Client: My target is a DUF488 domain-containing protein from Methanohalophilus.

Target sequence: MEDRRICYTIGYGNSIFNEFLNRLLDNSVKIVIDVRSYPQSQRLEFNAENLKMKLPENEIVYYHYPLLGGRGKRSYIEYMKSADFMKGFADLLYQIKRSADNDTKIALMCAEKNPRNCHRRHIAERLEKEGIKVMHLTETGQESLTF

Starting minibinder: DFEKEAKEDFKKIYRLGKEFKKKYGKTLSDEELKKRFKELLEKEGLELYFDEFLPDFMDMKVQ

Modelled complex:
């Protein structure tokens, strides 16, 4: 059997929480990795403390990986060369391997709905170089990212 | 520390966003607001936060 690993992505955009949650549930996602630098929002249900409480009510584990977030310095591509990014990315790869070994689905989460307008597109490109397929969860299903 | 840096950066971004929406929110289209606010963040060295902040920026009410 092919040993292919998959990582999903999701952005909450202008969704209310139940719409966001339903996209996770409809796709059987069990692990959410928040890649925001600062996991707070005026949309209070998307604050890290609320996600940590609400997602487990639906058997979804929440993690925050701030080292994969946007940094307010240089380009994200330049940040990706840093030791901090490489540490966060190594932790992500480990989590993806574990999710695949446990036959569970894992999704990267950020605010922007369109992955092409989000720093997570660069994470996705890097994951593809590691042989991991990336699928973006949308309102209508799943989409593969094209690079 | 890392979290404190991001928190201070976001305090600045929220202030800039509120001021920008107050000044231009009733006269510019949503697309032009996004474009010009991104350019403002670029000048401030904060452009990498734009995609994380964008939903909050669009939600901001003009007073």

Consultant: The structures and binding effects here are all model predictions, so experiments might show something different.

Client: I'm thinking about Y14R/L48M for the binder. Y14 in helix 1 touches target Q42, while L48 in helix 3 lies against target G70, R71 and R74 through Y76. Worth it?

Consultant: Not for binding; no real change is expected. R14 only grazes target Q42, and M48 meets target G70 and K73. The starting design remains our template, the one we build on.

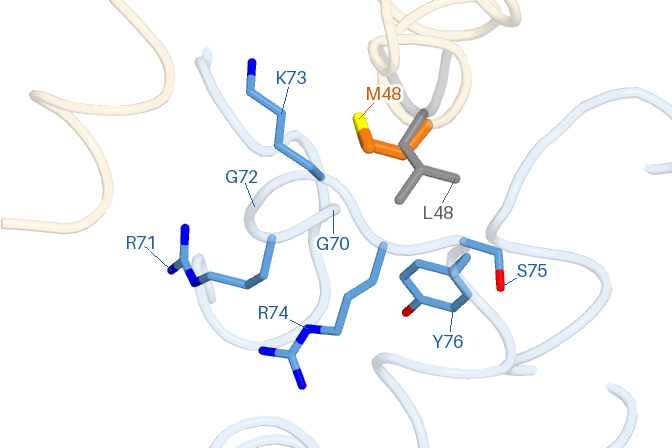
L48M is shown with the old side chain gray, the new one orange and target G70 through Y76 blue. Here and below, any dashes link polar atoms that lie close in one sampled model; the text goes by what most predictions agree on, which may be fewer bonds.

Client: Binder F2 rests on target P66, L67 and R71, and binder Y49 on target S37 and G72. Your verdict on F2Q/Y49A: is predicted binding tighter, looser or the same?

Consultant: Looser, by prediction, with no reliable placement on the target. Removing two aromatic rings probably costs packing, though their effects can't be separated.

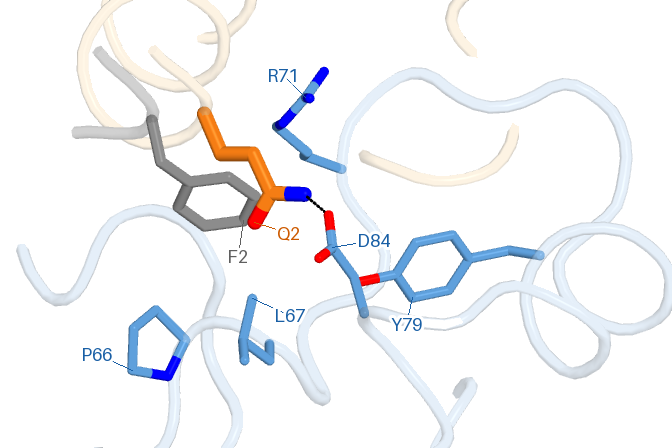
F2Q is shown near target P66, L67 and R71.

Client: Is A6M/E52D expected to be neutral for binding? Binder A6 sits against target S37 and Y38. Binder E52 hydrogen-bonds to both their backbones and the S37 side chain, and touches target R36 and H119.

Consultant: No, it's predicted to be detrimental, and the bound arrangement is uncertain. Aspartate keeps the charge but may be too short for those hydrogen bonds, while methionine may crowd the same loop.

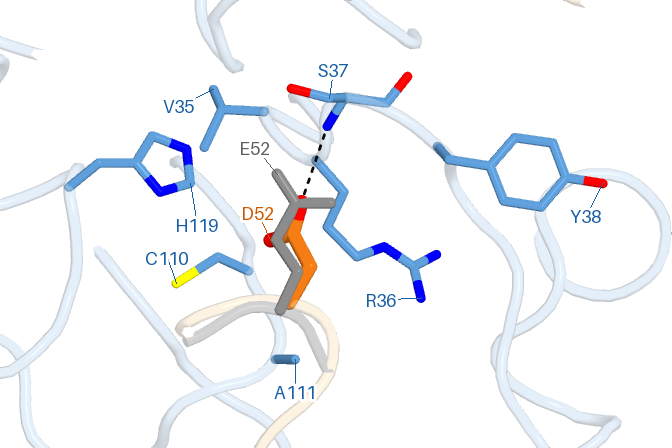
E52D is shown with target R36, S37, Y38 and H119.

Client: Is K7F/P55M harmful or helpful to the complex? Binder K7 leans on target Y38, and binder P55 on target G13 and A111.

Consultant: Harmful, in the model. No dependable complex emerges, so there are no new contacts to show which mutation is responsible.

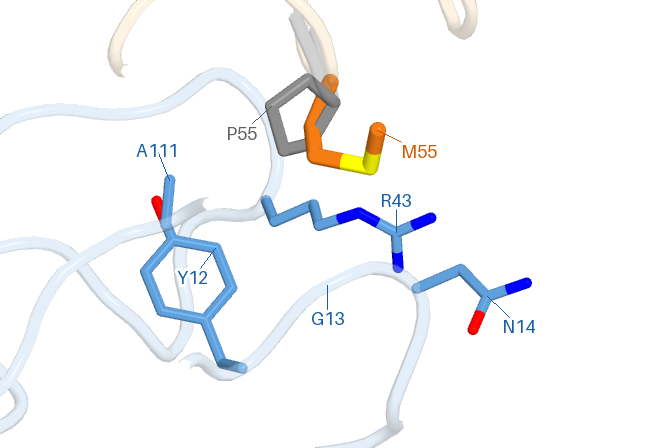
P55M is shown beside target G13, R43 and A111.

Client: Does L48K/D56E lose predicted affinity? Binder L48 lies along the target loop around R71, and binder D56 hydrogen-bonds to target S41 and the backbone of Q42.

Consultant: Yes, predicted affinity is lost, and the binder's position is unclear. Lysine may be repelled by target R71, K73 and R74, and the longer glutamate may overshoot the aspartate's partners.

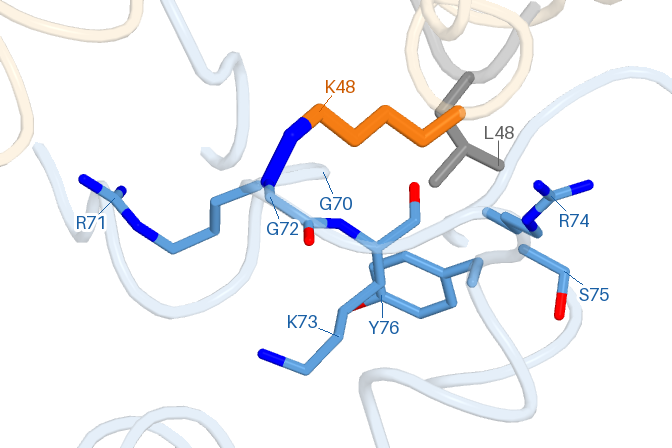
L48K is shown along target G70 through Y76.

Client: Rank L48H/D51K against the template. Binder L48 covers that same loop, while binder D51 touches target C118 and hydrogen-bonds to the backbone and side chain of target H119. Which is predicted to bind more strongly?

Consultant: The template is predicted to, and the variant has no trustworthy pose. Lysine cannot accept hydrogen bonds as aspartate does, and histidine may fit the loop less well than leucine.

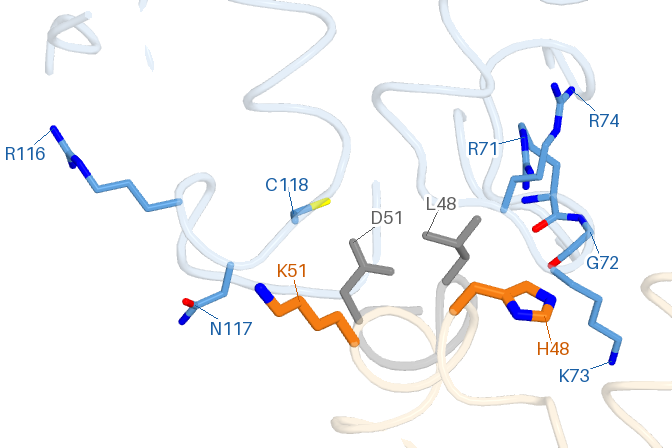
L48H/D51K is shown with target R71 through R74 and R116 through C118.

Client: Would L48M/L54I be worth it? Binder L48 contacts target G70, R71 and R74 through Y76, whereas binder L54, also in helix 3, just brushes target E112.

Consultant: Probably, yes. A gain in binding is predicted, and this becomes the template. M48 lies across target G70, R71, G72, R74 and S75, while I54 still hardly reaches E112. Flexible methionine may follow the loop better, but it brings no gain alongside Y14R, so I can't credit it alone.

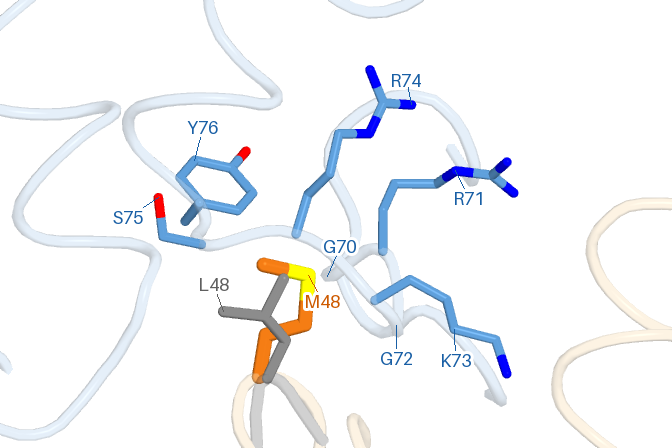
L48M is shown against target G70 through Y76.

Client: Tighter, looser or the same in the model for E3L/P55D? In this template, binder E3 touches target P39, and binder P55 nestles against target Y12, G13 and A111.

Consultant: Much looser, the prediction says, with no convincing bound pose. One plausible cost is stripping water from a charged aspartate where nonpolar proline sat.

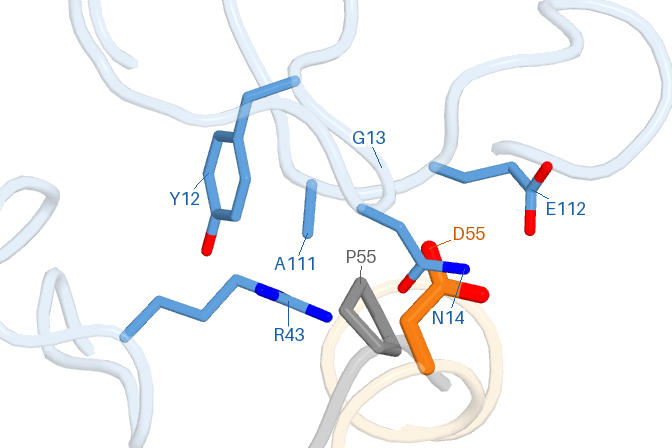
P55D is shown among target Y12, G13, A111 and E112.

Client: Is A6N/D56G a neutral change? Binder A6 adjoins target S37 and Y38, and binder D56 hydrogen-bonds to target S41 and Q42.

Consultant: No, it's expected to be strongly detrimental. The placement is unreliable, but glycine has no side chain to make those bonds and tends to loosen helices. Asparagine may also be too large for alanine's place.

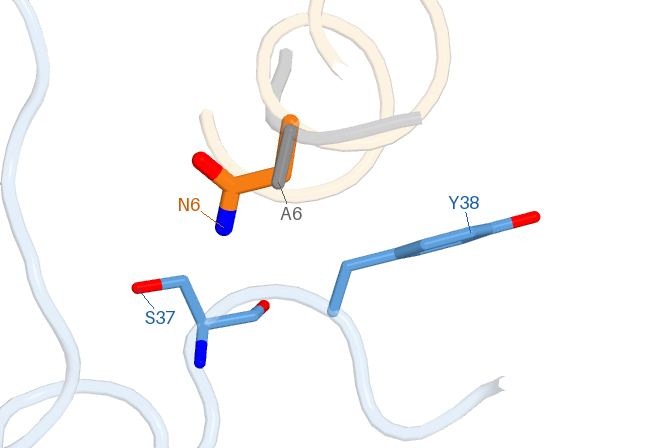
A6N is overlaid on the template's pose beside target S37 and Y38.

Client: Binder F10 packs against target Y38, and binder P55 against target Y12, G13 and A111. Is F10Y/P55G harmful or helpful?

Consultant: Very harmful, as computed, and the binder can't be placed with confidence. Glycine presumably gives up proline's packing, and tyrosine's extra hydroxyl may be awkward to accommodate.

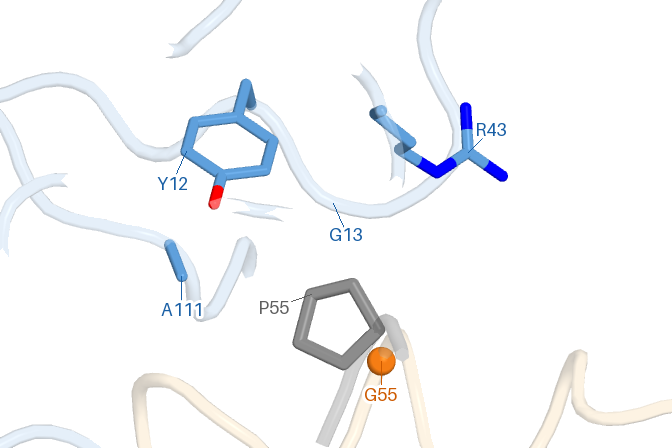
P55G is overlaid on the template's pose near target Y12, G13 and A111.

Client: Does F2Y/Y14R lose predicted affinity? Binder F2 now touches target L67, R71 and D84, and binder Y14 touches target Q42.

Consultant: No, predicted affinity is about preserved. Y2 keeps those neighbors and adds a hydrogen bond to D84, while R14 only skims target Q40 and Q42. The new bond may merely replace one with water, or offset lost packing. The template stays.

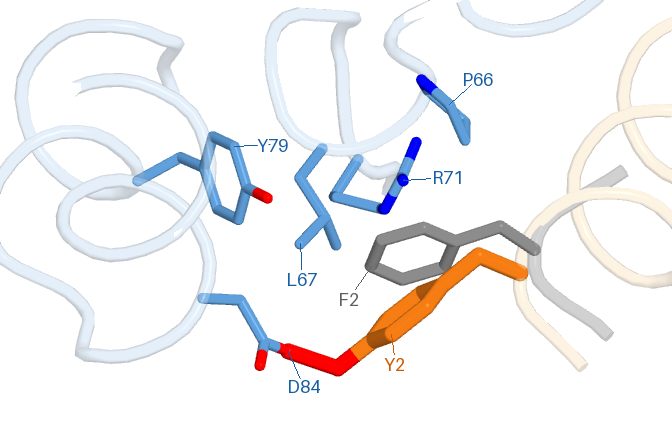
F2Y is shown with target L67, R71 and D84.

Client: Which is expected to bind more strongly, E3Q/E47L or the template? Binder E3 rests on target P39, and binder E47 in helix 3 has no lasting target contact.

Consultant: The template, by prediction. Q3 leaves target P39 and only grazes target H64, while L47 finds no steady partner. Losing two acids may weaken attraction to this arginine-rich site, but the contacts explain little.

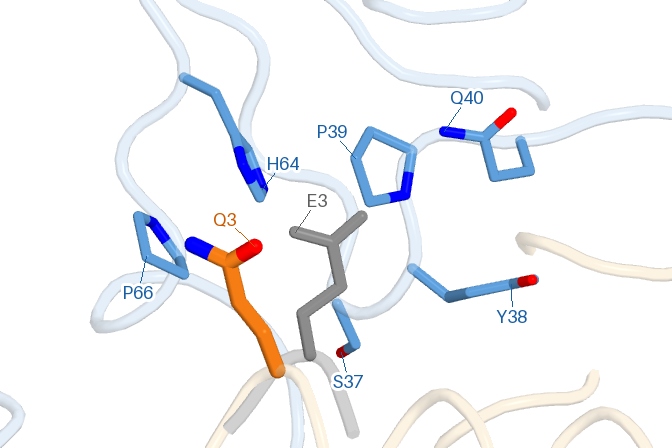
E3Q is shown near target P39, H64 and P66.

Client: I'm considering F2V/A6W, both in helix 1. Binder F2 lies against target L67, R71 and D84, and binder A6 against target S37 and Y38. Worth it?

Consultant: Probably not; binding is predicted to fall sharply, with no credible bound arrangement. Tryptophan may be far too bulky for alanine's space, and valine may cover less of the target than phenylalanine does.

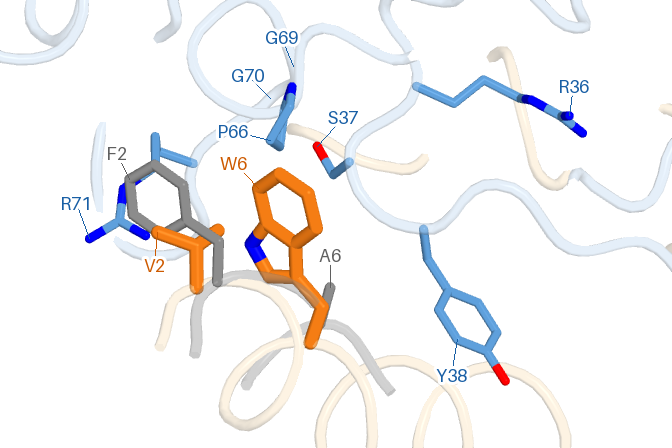
F2V/A6W is overlaid on the template's pose near target S37, Y38, P66 and R71.

Client: Binder E5 forms a salt bridge with target R71, and binder D51 hydrogen-bonds to target H119. Give a verdict on E5R/D51W: is predicted binding tighter, looser or the same?

Consultant: Looser, as modelled. R5 has no stable target contact, and W51 packs against target E112 and N117, hydrogen-bonding to the latter's backbone. Those contacts apparently don't repay the lost salt bridge and H119 bonds.

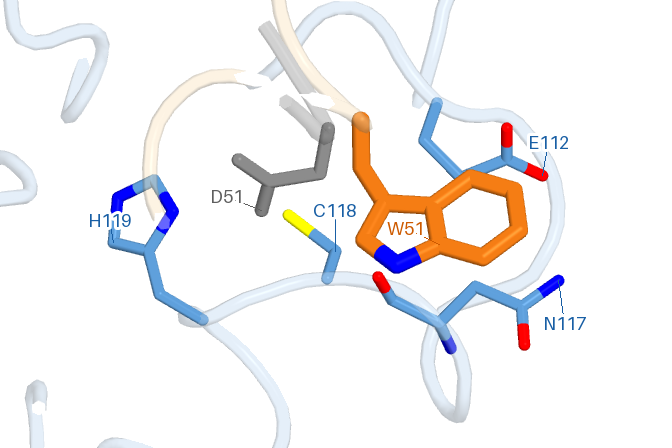
D51W is shown with target E112, N117, C118 and H119.

Client: Is A6Y/M48L a neutral change? Binder A6 sits beside target S37 and Y38, and binder M48 spans target G70, R71, G72, R74 and S75.

Consultant: No, it's predicted to be detrimental. Y6 touches target S37 and R71 but loses Y38, and L48 meets target R71 and R74 through Y76. Tyrosine may not fit where alanine does, though the return to leucine could share the blame.

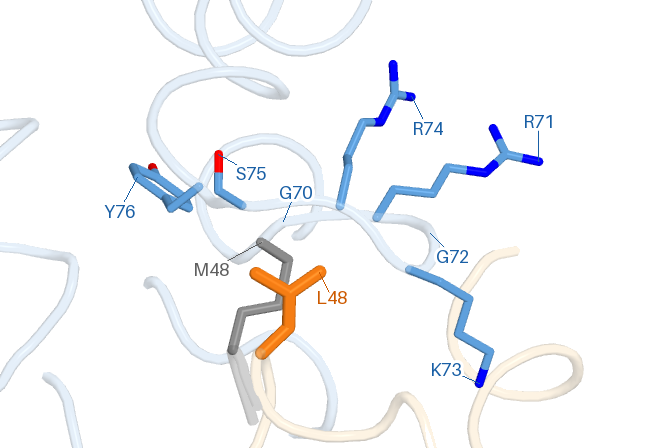
M48L is shown along target G70 through Y76.

Client: Binder G17 in helix 1 has no lasting target contact, and binder P55 in helix 3 touches target Y12, G13 and A111. Is G17A/P55I harmful or helpful to the complex?

Consultant: Helpful, by prediction, so it becomes the template. I55 keeps target G13 and A111 and trades Y12 for R43, while A17 still has no steady target partner. Branched, nonpolar isoleucine may fill this patch better than methionine, aspartate or glycine. Replacing glycine and proline could also steady both helices, so either mutation may contribute.

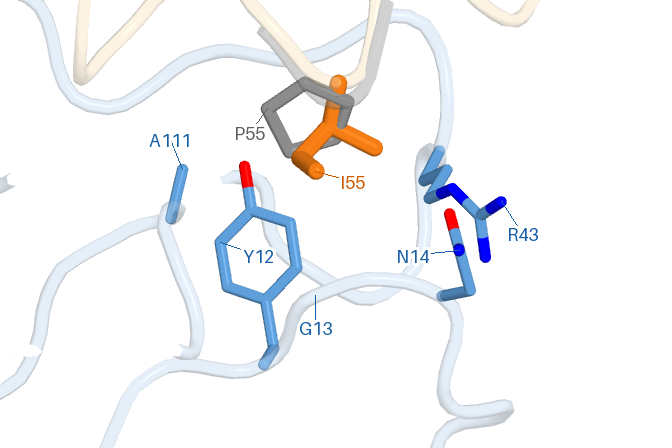
P55I is shown beside target G13, R43 and A111.

Client: Does M48L/D59N lose predicted affinity? Binder M48 now rests on target G70, G72 and K73, and binder D59 in helix 3 forms a salt bridge with target R43.

Consultant: Yes, affinity is expected to drop. L48 contacts target G70 through G72, S75 and Y76. N59 hydrogen-bonds to target N14, but the salt bridge is gone, and binder I55 also loses its contact with R43. The acid may be what holds that arginine against the isoleucine, although M48L could cost something too.

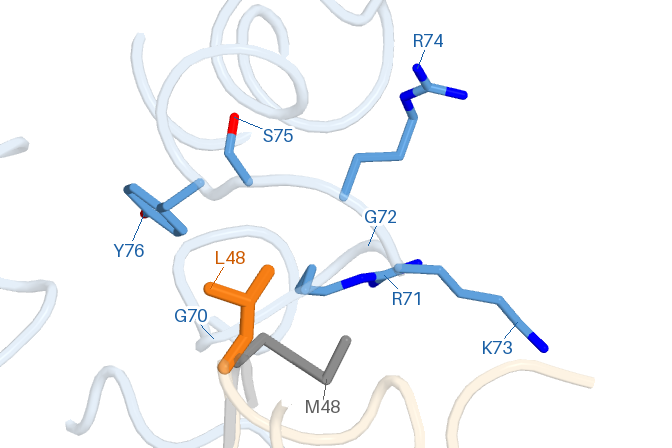
M48L is shown beside target G70 through Y76.

Client: Rank F2P/D9N against the template. Binder F2 touches target L67, R71 and D84, while binder D9, further along helix 1, has no regular target partner. Which is predicted to bind more strongly?

Consultant: The variant appears stronger in the model and becomes the template. P2 keeps target L67 and R71 but not D84, and N9 just brushes target K73. Binder E5 regains its salt bridge with target R71, absent from the previous template, and hydrogen-bonds to the backbone of target G72. Proline is well tolerated at the start of a helix and may let this one settle closer to the loop, at the price of bringing binder K12 near the like-charged target K73. Neither mutation can be credited alone.

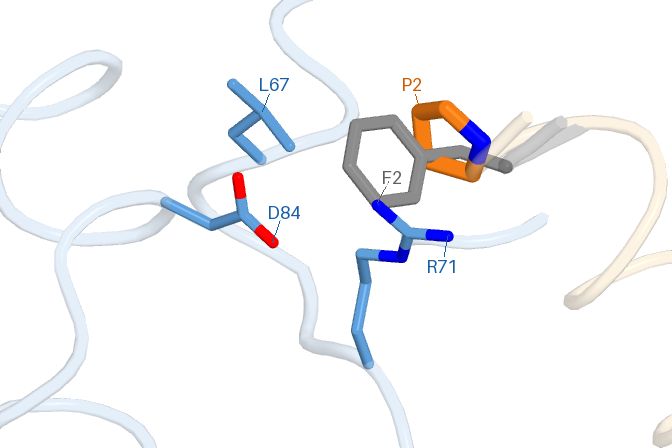
F2P is shown with target L67, R71 and D84.

Client: Which design is best overall?

Consultant: That last variant, which carries F2P/D9N/G17A/L48M/L54I/P55I. It is predicted to bind far better than the starting design, and its interface is modelled with confidence.

Final sequence: DPEKEAKENFKKIYRLAKEFKKKYGKTLSDEELKKRFKELLEKEGLEMYFDEFIIDFMDMKVQ

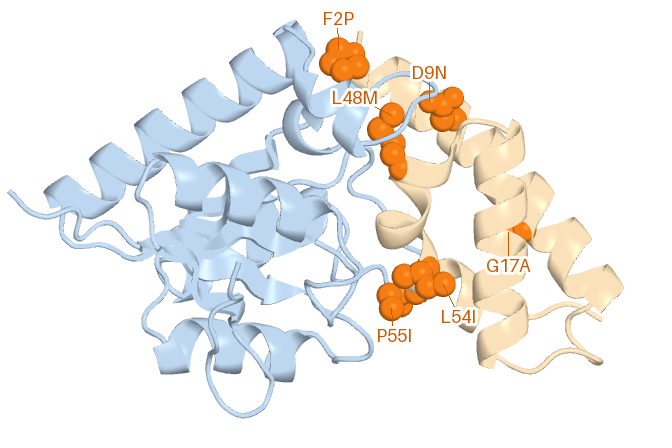
The whole final complex is shown with the target pale blue, the binder pale orange and the side chains that differ from the start as orange spheres.

Client: So what does this target want from a binder?

Consultant: The predictions favor a set of acids along helix 3. Binder D51 pairs with target H119, binder E52 with target S37 and Y38, binder D56 with target S41 and Q42, and binder D59 with target R43. Length seems to matter as well as charge at 52 and 56. Among those acids they favor nonpolar side chains: methionine at 48 along the target's G70 to S75 loop, and isoleucine at 55 against target G13, R43 and A111. Binder Y49 stays beside target S37 and G72.

In helix 1, they favor a small alanine at 6, with binder K7 and F10 against target Y38, and an acid at 5 for target R71. Position 2 needn't be aromatic, since proline can also meet target L67 and R71.

They argue against larger side chains at 6, lysine or histidine at 48, aspartate, glycine or methionine at 55, and removing or resizing the interface acids. Every variant changes two positions, so each of these preferences is an inference.